# Fitting a nanobody to a bacterial esterase

The surface this nanobody covered on its target, a lysophospholipase L1-like esterase from Bacillaceae, was a mix of helices and loops, with positively charged arginines lying beside hydrophobic and aromatic side chains. All structures and binding effects here were computed, and would need experiments to confirm them.

Target sequence: MKTWGIVLICCLLVGCSATPTTNVTDVSQRPIGLPNRLIIPDDFVPKDVRIVALGDSLTEGVGATNGGYVADVKEKLLQHKAVRSVTVTNFGKRGLRISQLDGVIKKHEQPMKEADMIFITIGGNDVMEIVRSHLFDLTYSLFAQKQKTFAQKLDDLIRTLRSLNKDATIVLIGLYNPFANSLQTIPEIDDVIAMWNKGSRDVLSRYERTIFVDVKDIFDDHDDLLYDDQFHPNEQGYALIAARVYEQLARGIKK

Starting nanobody: EVQLVESGGGLVQAGGSLRLSCAASGFTVSSDTMYWYRQAPGKQRVVVASIEPDGSIKYSNSVKGRFTISRDNAKNTVYLQMNSLKPEDTAVYYCARREDDFDYFKGHWGQGTQVTVSS

Structure prediction before any mutation:
């Protein structure tokens, strides 16, 4: 049961130079996390930041006691000299699939209208529902077929958010593969995750002030970043997600 | 604590039969979907059979007509009757439970039992 511990040396992460390296520069040996040199410019961040967080268990913060990546991003924003306050309204709910997220938005339109930033995690449960429902006939083409339906629903979701809020930065955090070292084999899962992530990136690219944050590489060959259930991030995994979200906010907000 | 213990594997000649057992504790086998998986040498682990709480059964094409999954609720045990065994059935066989109660796939596995089919 606990034989999922096939450990691969992680050489493909950003900072692969930090693996087996000794005392080099002041940034080469520190953990993957907040890049000290990437700061959102003062005139591109509001003094009072309002965050709405949407999605599934990752947005809920399952696997962490500190509130997960949303809490970690809030902490990073509060360290910004131009930021006085950060308010988070978190609608993350374990088990949520994309078809259910529309209802959350419709029930809570005012927070969406008022947000400066909207963070989203979605799609993991959609993938897992396919696995559960088709275990005996899983194929890459099945995931590709279902991805087109998912992408259409994602496009509808972003369009709805934009009808409510023209200005908010919308951040979608991509999928990762929690099964790289598991006993459960899902055919071509790395290619499936990459294809779904590419599709979601393509959807977001059609809208202004959107950022797709790729996190797959953070977790590839790193089951030490997973919680005890071997699916959800632990606190360090969430911190690495948050660091990348903040980095991408710093780059994307300039636009 | 959920535990799954497979037994009944062994060496058998092609055309023979084996019956695998999966003794479960910590949950009731009739309340969850139960699976048999197998992993042949150098191959990925694949599903062989399933039985749902309502009694619905599925098989992979490679074992249809030769294998039968069943359960005994009084003994809290799942079985895999394997008939007309072929050398390509040689694998470690795993009993598995999937609990669909959260965002992601969650399952429990036994340690497995070796089946070797000699030609």
């Amino acid at each position: 049961m606990k034989t999922w511990g096939i450990v691969l040396i992680c050489c493909l992460l950003v900072g692969c130079s930090a693996t087996p390296t000794t005392n080099v520069t002041d940034v080469s040996q520190r953990p993957i996390g907040l890049p000290n040199r990437l700061i959102i410019p003062d005139d591109f961040v509001p003094k009072d930041v309002r965050i709405v967080a949407l999605g599934d268990s990752l947005t809920e913060g399952v696997g962490a006691t500190n509130g997960g990546y949303v809490a970690d991003v809030k902490e990073k924003l509060l360290q910004h000299k131009a930021v006085r306050s950060v308010t988070v309204t978190n609608f993350g709910k374990r088990g949520l699939r994309i078809s259910q997220l529309d209802g959350v938005i419709k029930k809570h339109e005012q927070p969406m209208k008022e947000a400066d930033m909207i963070f989203i995690t979605i799609g993991g449960n959609d993938v897992m529902e396919i696995v559960r429902s088709h275990l005996f006939d899983l194929t890459y083409s099945l995931f590709a077929q279902k991805q087109k339906t998912f992408a259409q629903k994602l496009d509808d979701l972003i369009r709805t958010l934009r009808s409510l809020n023209k200005d908010a930065t919308i951040v979608l955090i991509g999928l990762y593969n929690p099964f790289a070292n598991s006993l459960q084999t899902i055919p071509e899962i790395d290619d499936v995750i990459a294809m779904w992530n590419k599709g979601s990136r393509d959807v977001l690219s059609r809208y202004e002030r959107t950022i797709f944050v790729d996190v797959k590489d953070i977790f590839d060959d790193h089951d030490d970043l997973l919680y005890d259930d071997q699916f959800h991030p632990n606190e360090q995994g969430y911190a690495l997600i948050a660091a990348r979200v903040y980095e991408q906010l710093a780059r994307g907000i300039k636009k | 604590e959920v535990q799954l213990v497979e037994s009944g594997g062994g060496l058998v000649q092609a055309g023979g039969s084996l019956r695998l057992s999966c003794a479960a504790s910590g949950f009731t086998v009739s309340s969850d979907t139960m699976y048999w998986y197998r992993q042949a040498p150098g191959k990925q682990r694949v599903v062989v059979a399933s039985i749902e709480p309502d009694g619905s059964i599925k098989y992979s094409n490679s074992v249809k007509g030769r294998f039968t999954i069943s359960r005994d609720n009084a003994k809290n045990t799942v079985y895999l009757q394997m008939n007309s065994l072929k050398p390509e059935d040689t694998a470690v066989y795993y009993c598995a439970r999937r609990e669909d109660d959260f965002d992601y796939f969650k399952g429990h596995w036994g340690q497995g039992t070796q089946v070797t089919v000699s030609s």

Numbering runs sequentially along each chain, without an antibody scheme. In the starting model, the binder's CDR3 loop lay across target R94, G95, M128, R132, F231 and H232. CDR1, CDR2 and the framework met target L135 and F136, and the framework also touched L183 to T185. Each mutant was made from the working design, meaning the best so far, and compared with it.

## CDR3 and the target's arginines

Bottom line on R98I+F102V, both in CDR3: improved predicted binding. R98 had pressed its positive charge against target R132, whereas the neutral I98 rested on target L183. F102 had only grazed target G95 and N125, while V102 packed against R94 and made a backbone hydrogen bond to R132.

The pose shifted. Binder D101 gained a salt bridge to target R94, D103 a hydrogen bond to H232, and Q44 a contact with P187, while Y37 lost its hydrogen bond to Q184. Relief of charge repulsion plausibly helped, though neither edit was tested alone. Both were carried forward.

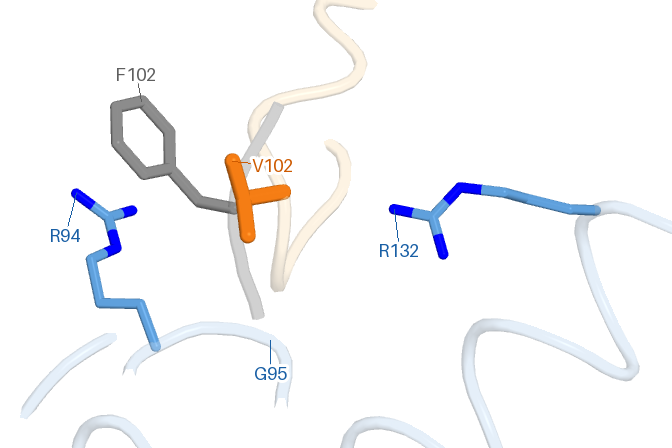
F102V beside target R94, G95 and R132, with the old side chain in gray, the new one in orange and target residues in blue. In every panel, a dashed line is a polar contact in that particular model; a bond that most other predictions lack is treated as absent in the text.

## The L135 and F136 patch

Judged against the working design, the Y35W+K58F mutant's predicted hold was far looser. Y35 in CDR1 had leaned on target L135, and K58 in CDR2 on F136. The mutant could not be placed reliably on the target, leaving no new contacts to interpret, and it was dropped.

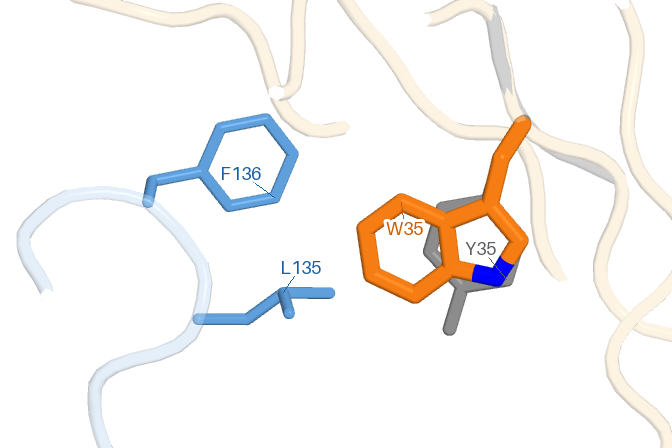
Y35W, overlaid on the earlier pose, near target L135 and F136.

Note on K58I: predicted binding fell sharply. Again no dependable pose emerged, so changing this CDR2 position was enough to do the damage. Lysine's long, flexible chain may have fitted against target F136 in a way that a branched or ring-shaped side chain could not. K58 stayed.

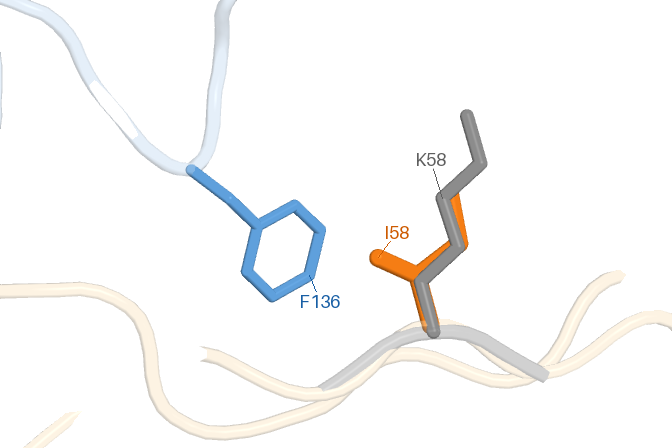
K58I, overlaid on the earlier pose, beside target F136.

## Along the CDR3 loop

The bottom line on D101Q+D103S was poorer predicted binding. Both aspartates had formed salt bridges with target R94, and D103 had also hydrogen-bonded to S57 and H232. In a shifted pose, Q101 made no lasting contact and S103 only brushed its neighbours. Losing D103's polar network was a plausible cause, but the paired edits left that unproven. Neither was kept.

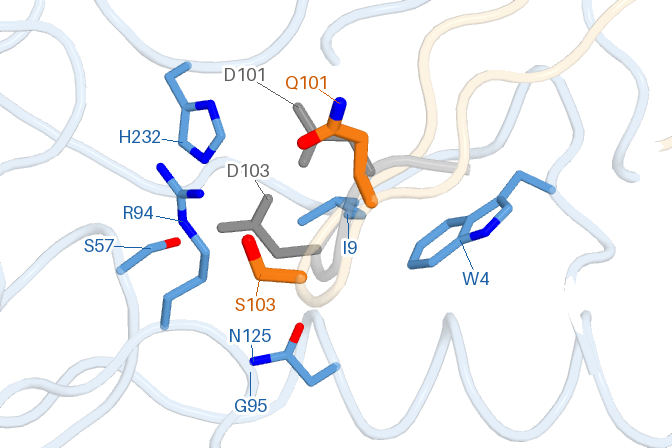
D101Q+D103S with target residues including S57, R94 and H232.

Against the working design, the G107L mutant had a firmer modelled hold. This CDR3 glycine had made no stable contact, and leucine merely skimmed target S182. Elsewhere, binder Y104 gained a backbone hydrogen bond to target R132. With so little direct contact, the benefit may have come from replacing a flexible glycine and steadying the loop. G107L joined the working design.

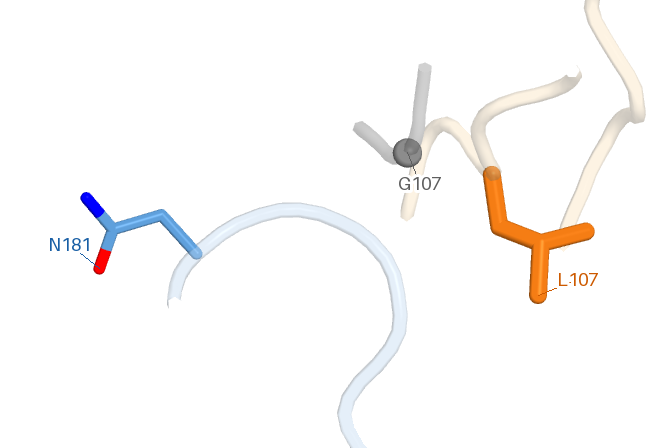
G107L near target N181.

Note on E99D: computed binding stayed about where it was. Neither acid engaged the target consistently from this CDR3 position, so shortening the side chain while keeping its charge apparently mattered little. E99 was retained.

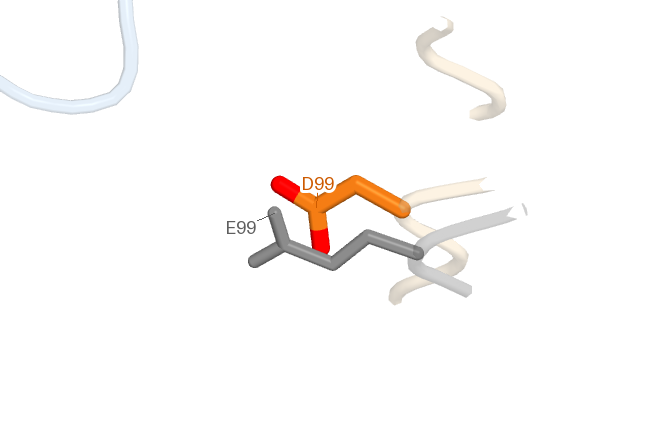
E99D, with no target residue close enough to draw.

Bottom line on S30N+D101G: weaker predicted binding. Position 30 in CDR1 had no settled contact before or after. D101 had held a salt bridge to target R94 and a backbone hydrogen bond to R132, whereas glycine scarcely reached R132. The pose moved, and binder Y104 lost its backbone bond to R132. Glycine may have loosened the loop, although a contribution from S30N could not be excluded. The pair was set aside.

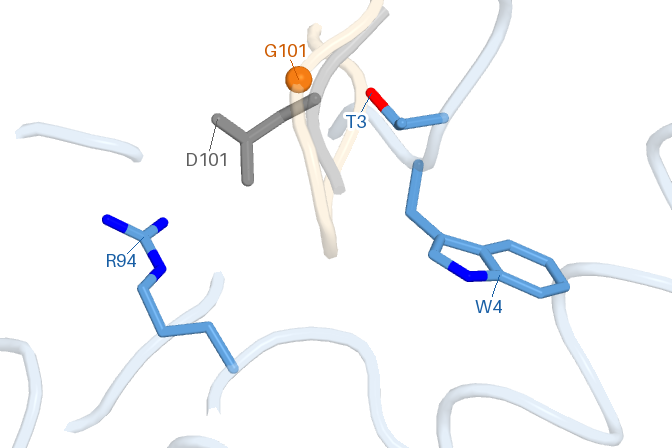
D101G with target T3, W4 and R94.

Compared with the working design, the V102I mutant's predicted grip was looser. Valine had packed against target R94, and isoleucine reached G95 as well. Binder D100 gained packing on target R132, while Y104 lost its backbone bond there. These contacts did not clearly explain the decline, though the extra bulk may have nudged the loop. V102 remained.

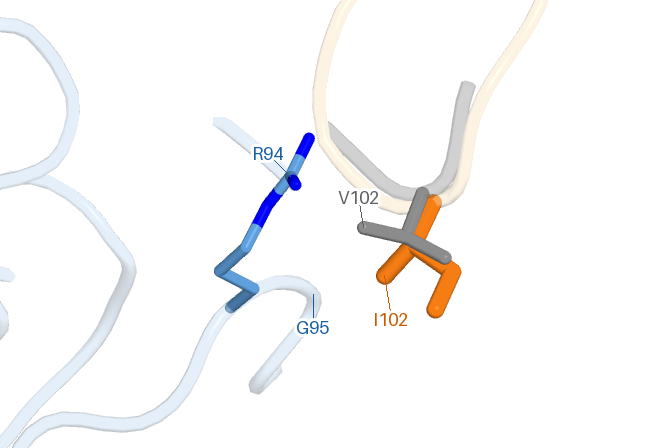
V102I beside target R94 and G95.

Note on D101Y: predicted binding went up. Tyrosine gave up the aspartate's bonds to target R94 and R132 and found no steady partner. Binder I98 now packed on R132, but Y37 left target T185 and Y104 lost its backbone bond to R132.

The contacts offered no clear reason for the gain. They did suggest that neither the salt bridge at 101 nor Y104's backbone bond was essential, so those losses alone were unlikely to explain the earlier declines. D101Y was carried forward.

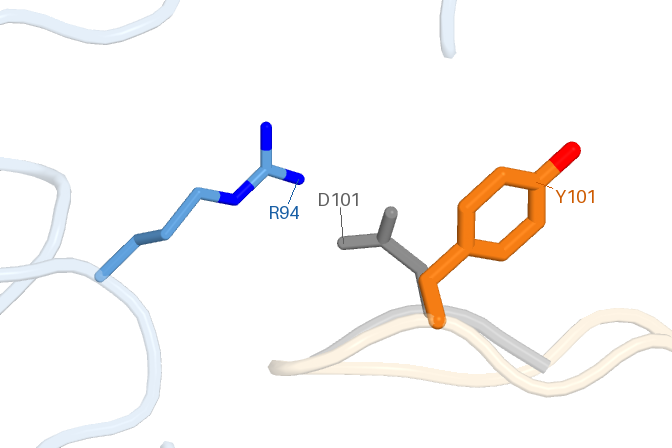
D101Y near target R94.

## Aromatic and acidic contacts around R132 and H232

For F105Y, the bottom line was poorer modelled binding. F105 in CDR3 had nestled against the helical target residues M128, V131 and R132. Tyrosine kept only the first two, and binder I98 also came off R132. Gains elsewhere, including a backbone bond from binder Y101 to R132, did not compensate. The added hydroxyl probably suited this largely nonpolar spot less well, and phenylalanine stayed.

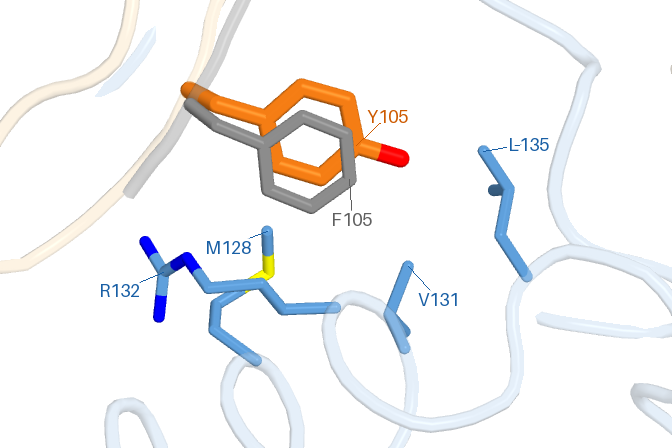
F105Y with target M128, V131, R132 and L135.

Judged against the working design, the Y104L mutant's expected hold was much looser. The CDR3 tyrosine had spanned target D229, F231 and H232, but leucine reached only F231, and the pose changed. A broad aromatic side chain seemed to cover this loop better than a smaller aliphatic one. The edit was discarded.

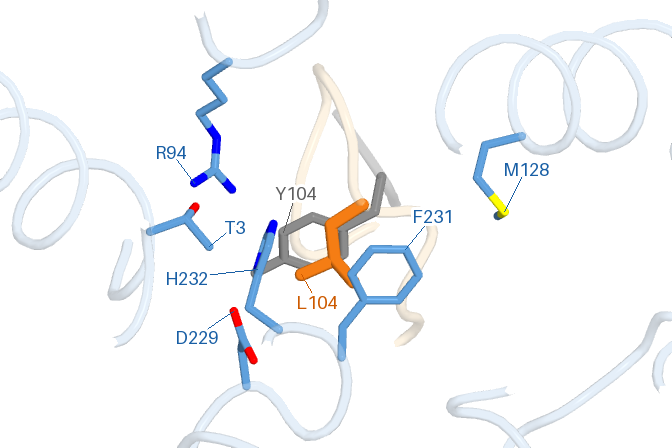
Y104L with target residues including D229, F231 and H232.

Note on I98M+Y104N: predicted binding dropped steeply. Methionine lost isoleucine's contact with target R132, and asparagine barely reached D229 and F231, where tyrosine had packed. As the pose shifted, binder D100 lost a salt bridge to target R132, V102 left R94, and Q44 left P187. The result fitted a need for the ring at 104, though I98M may have contributed. Neither edit was adopted.

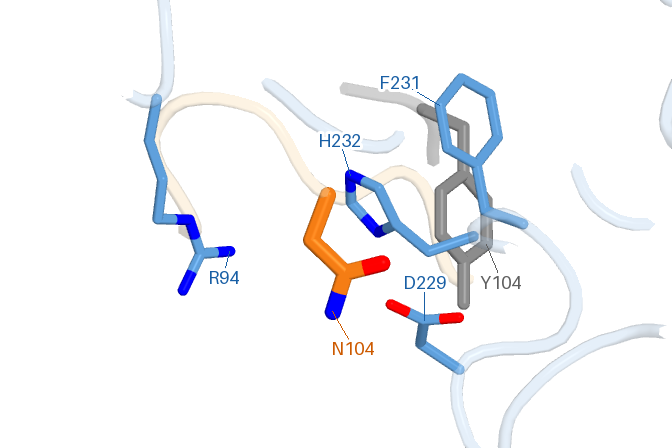
Y104N near target R94, D229, F231 and H232, with the earlier binder overlaid on the new pose.

Bottom line on Y35R+D103S: far poorer predicted binding. Y35 had rested on target L135, and D103 had bonded to S57, R94 and H232. The mutant yielded no trustworthy pose. Putting a charge beside leucine and removing one beside arginine could each have hurt, but their effects were inseparable. The working design stood.

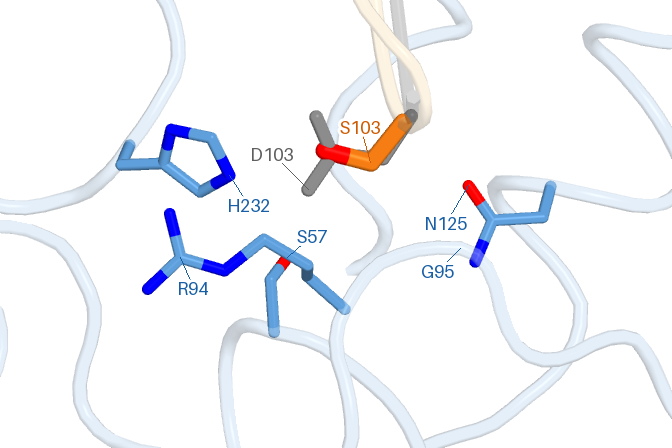
D103S with target S57, R94, G95, N125 and H232.

Relative to the working design, the D100M mutant had a looser computed hold. This CDR3 edit traded a salt bridge with target R132 for simple packing. Binder I98 and F105 both lost touch with that arginine, although Y37 regained target T185. The aspartate may have supplied charge attraction while also positioning R132 for its neighbours. D100 was kept.

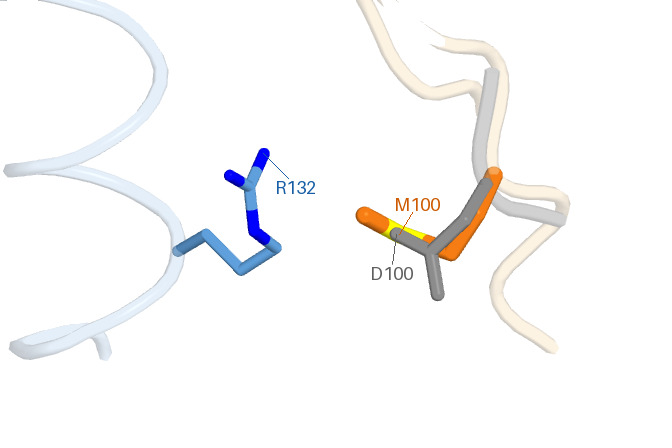
D100M beside target R132.

## The whole interface

The best design of the series carried R98I+D101Y+F102V+G107L. Its interface was modelled with confidence, and its predicted binding was far better than the starting nanobody's.

Final nanobody: EVQLVESGGGLVQAGGSLRLSCAASGFTVSSDTMYWYRQAPGKQRVVVASIEPDGSIKYSNSVKGRFTISRDNAKNTVYLQMNSLKPEDTAVYYCARIEDYVDYFKLHWGQGTQVTVSS

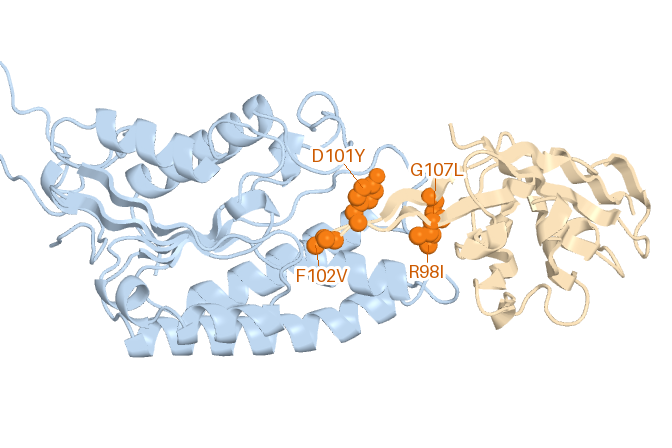
The whole final complex, with the target in pale blue, the binder in pale orange and side chains that differ from the start as orange spheres.

The predictions favored a binder whose CDR3 met the target's arginines with both acids and hydrophobic side chains: D100 and I98 at R132, and D103 and a compact V102 at R94, with D103 also bonding to S57 and H232. They preferred tyrosine at binder position 104 against target D229, F231 and H232, and phenylalanine at 105 against M128, V131 and R132. Binder Y101 and L107 helped despite little direct contact.

Outside CDR3, the favored design kept K58 against target F136 and Y35 against L135, although Y35 was never changed alone. The predictions argued against isoleucine at 58, losing the acid at 100, extra bulk at 102, removing the ring at 104 and adding a hydroxyl at 105. More tentatively, because the evidence came from paired edits, they also disfavored a positive charge at 98 and losing the acid at 103.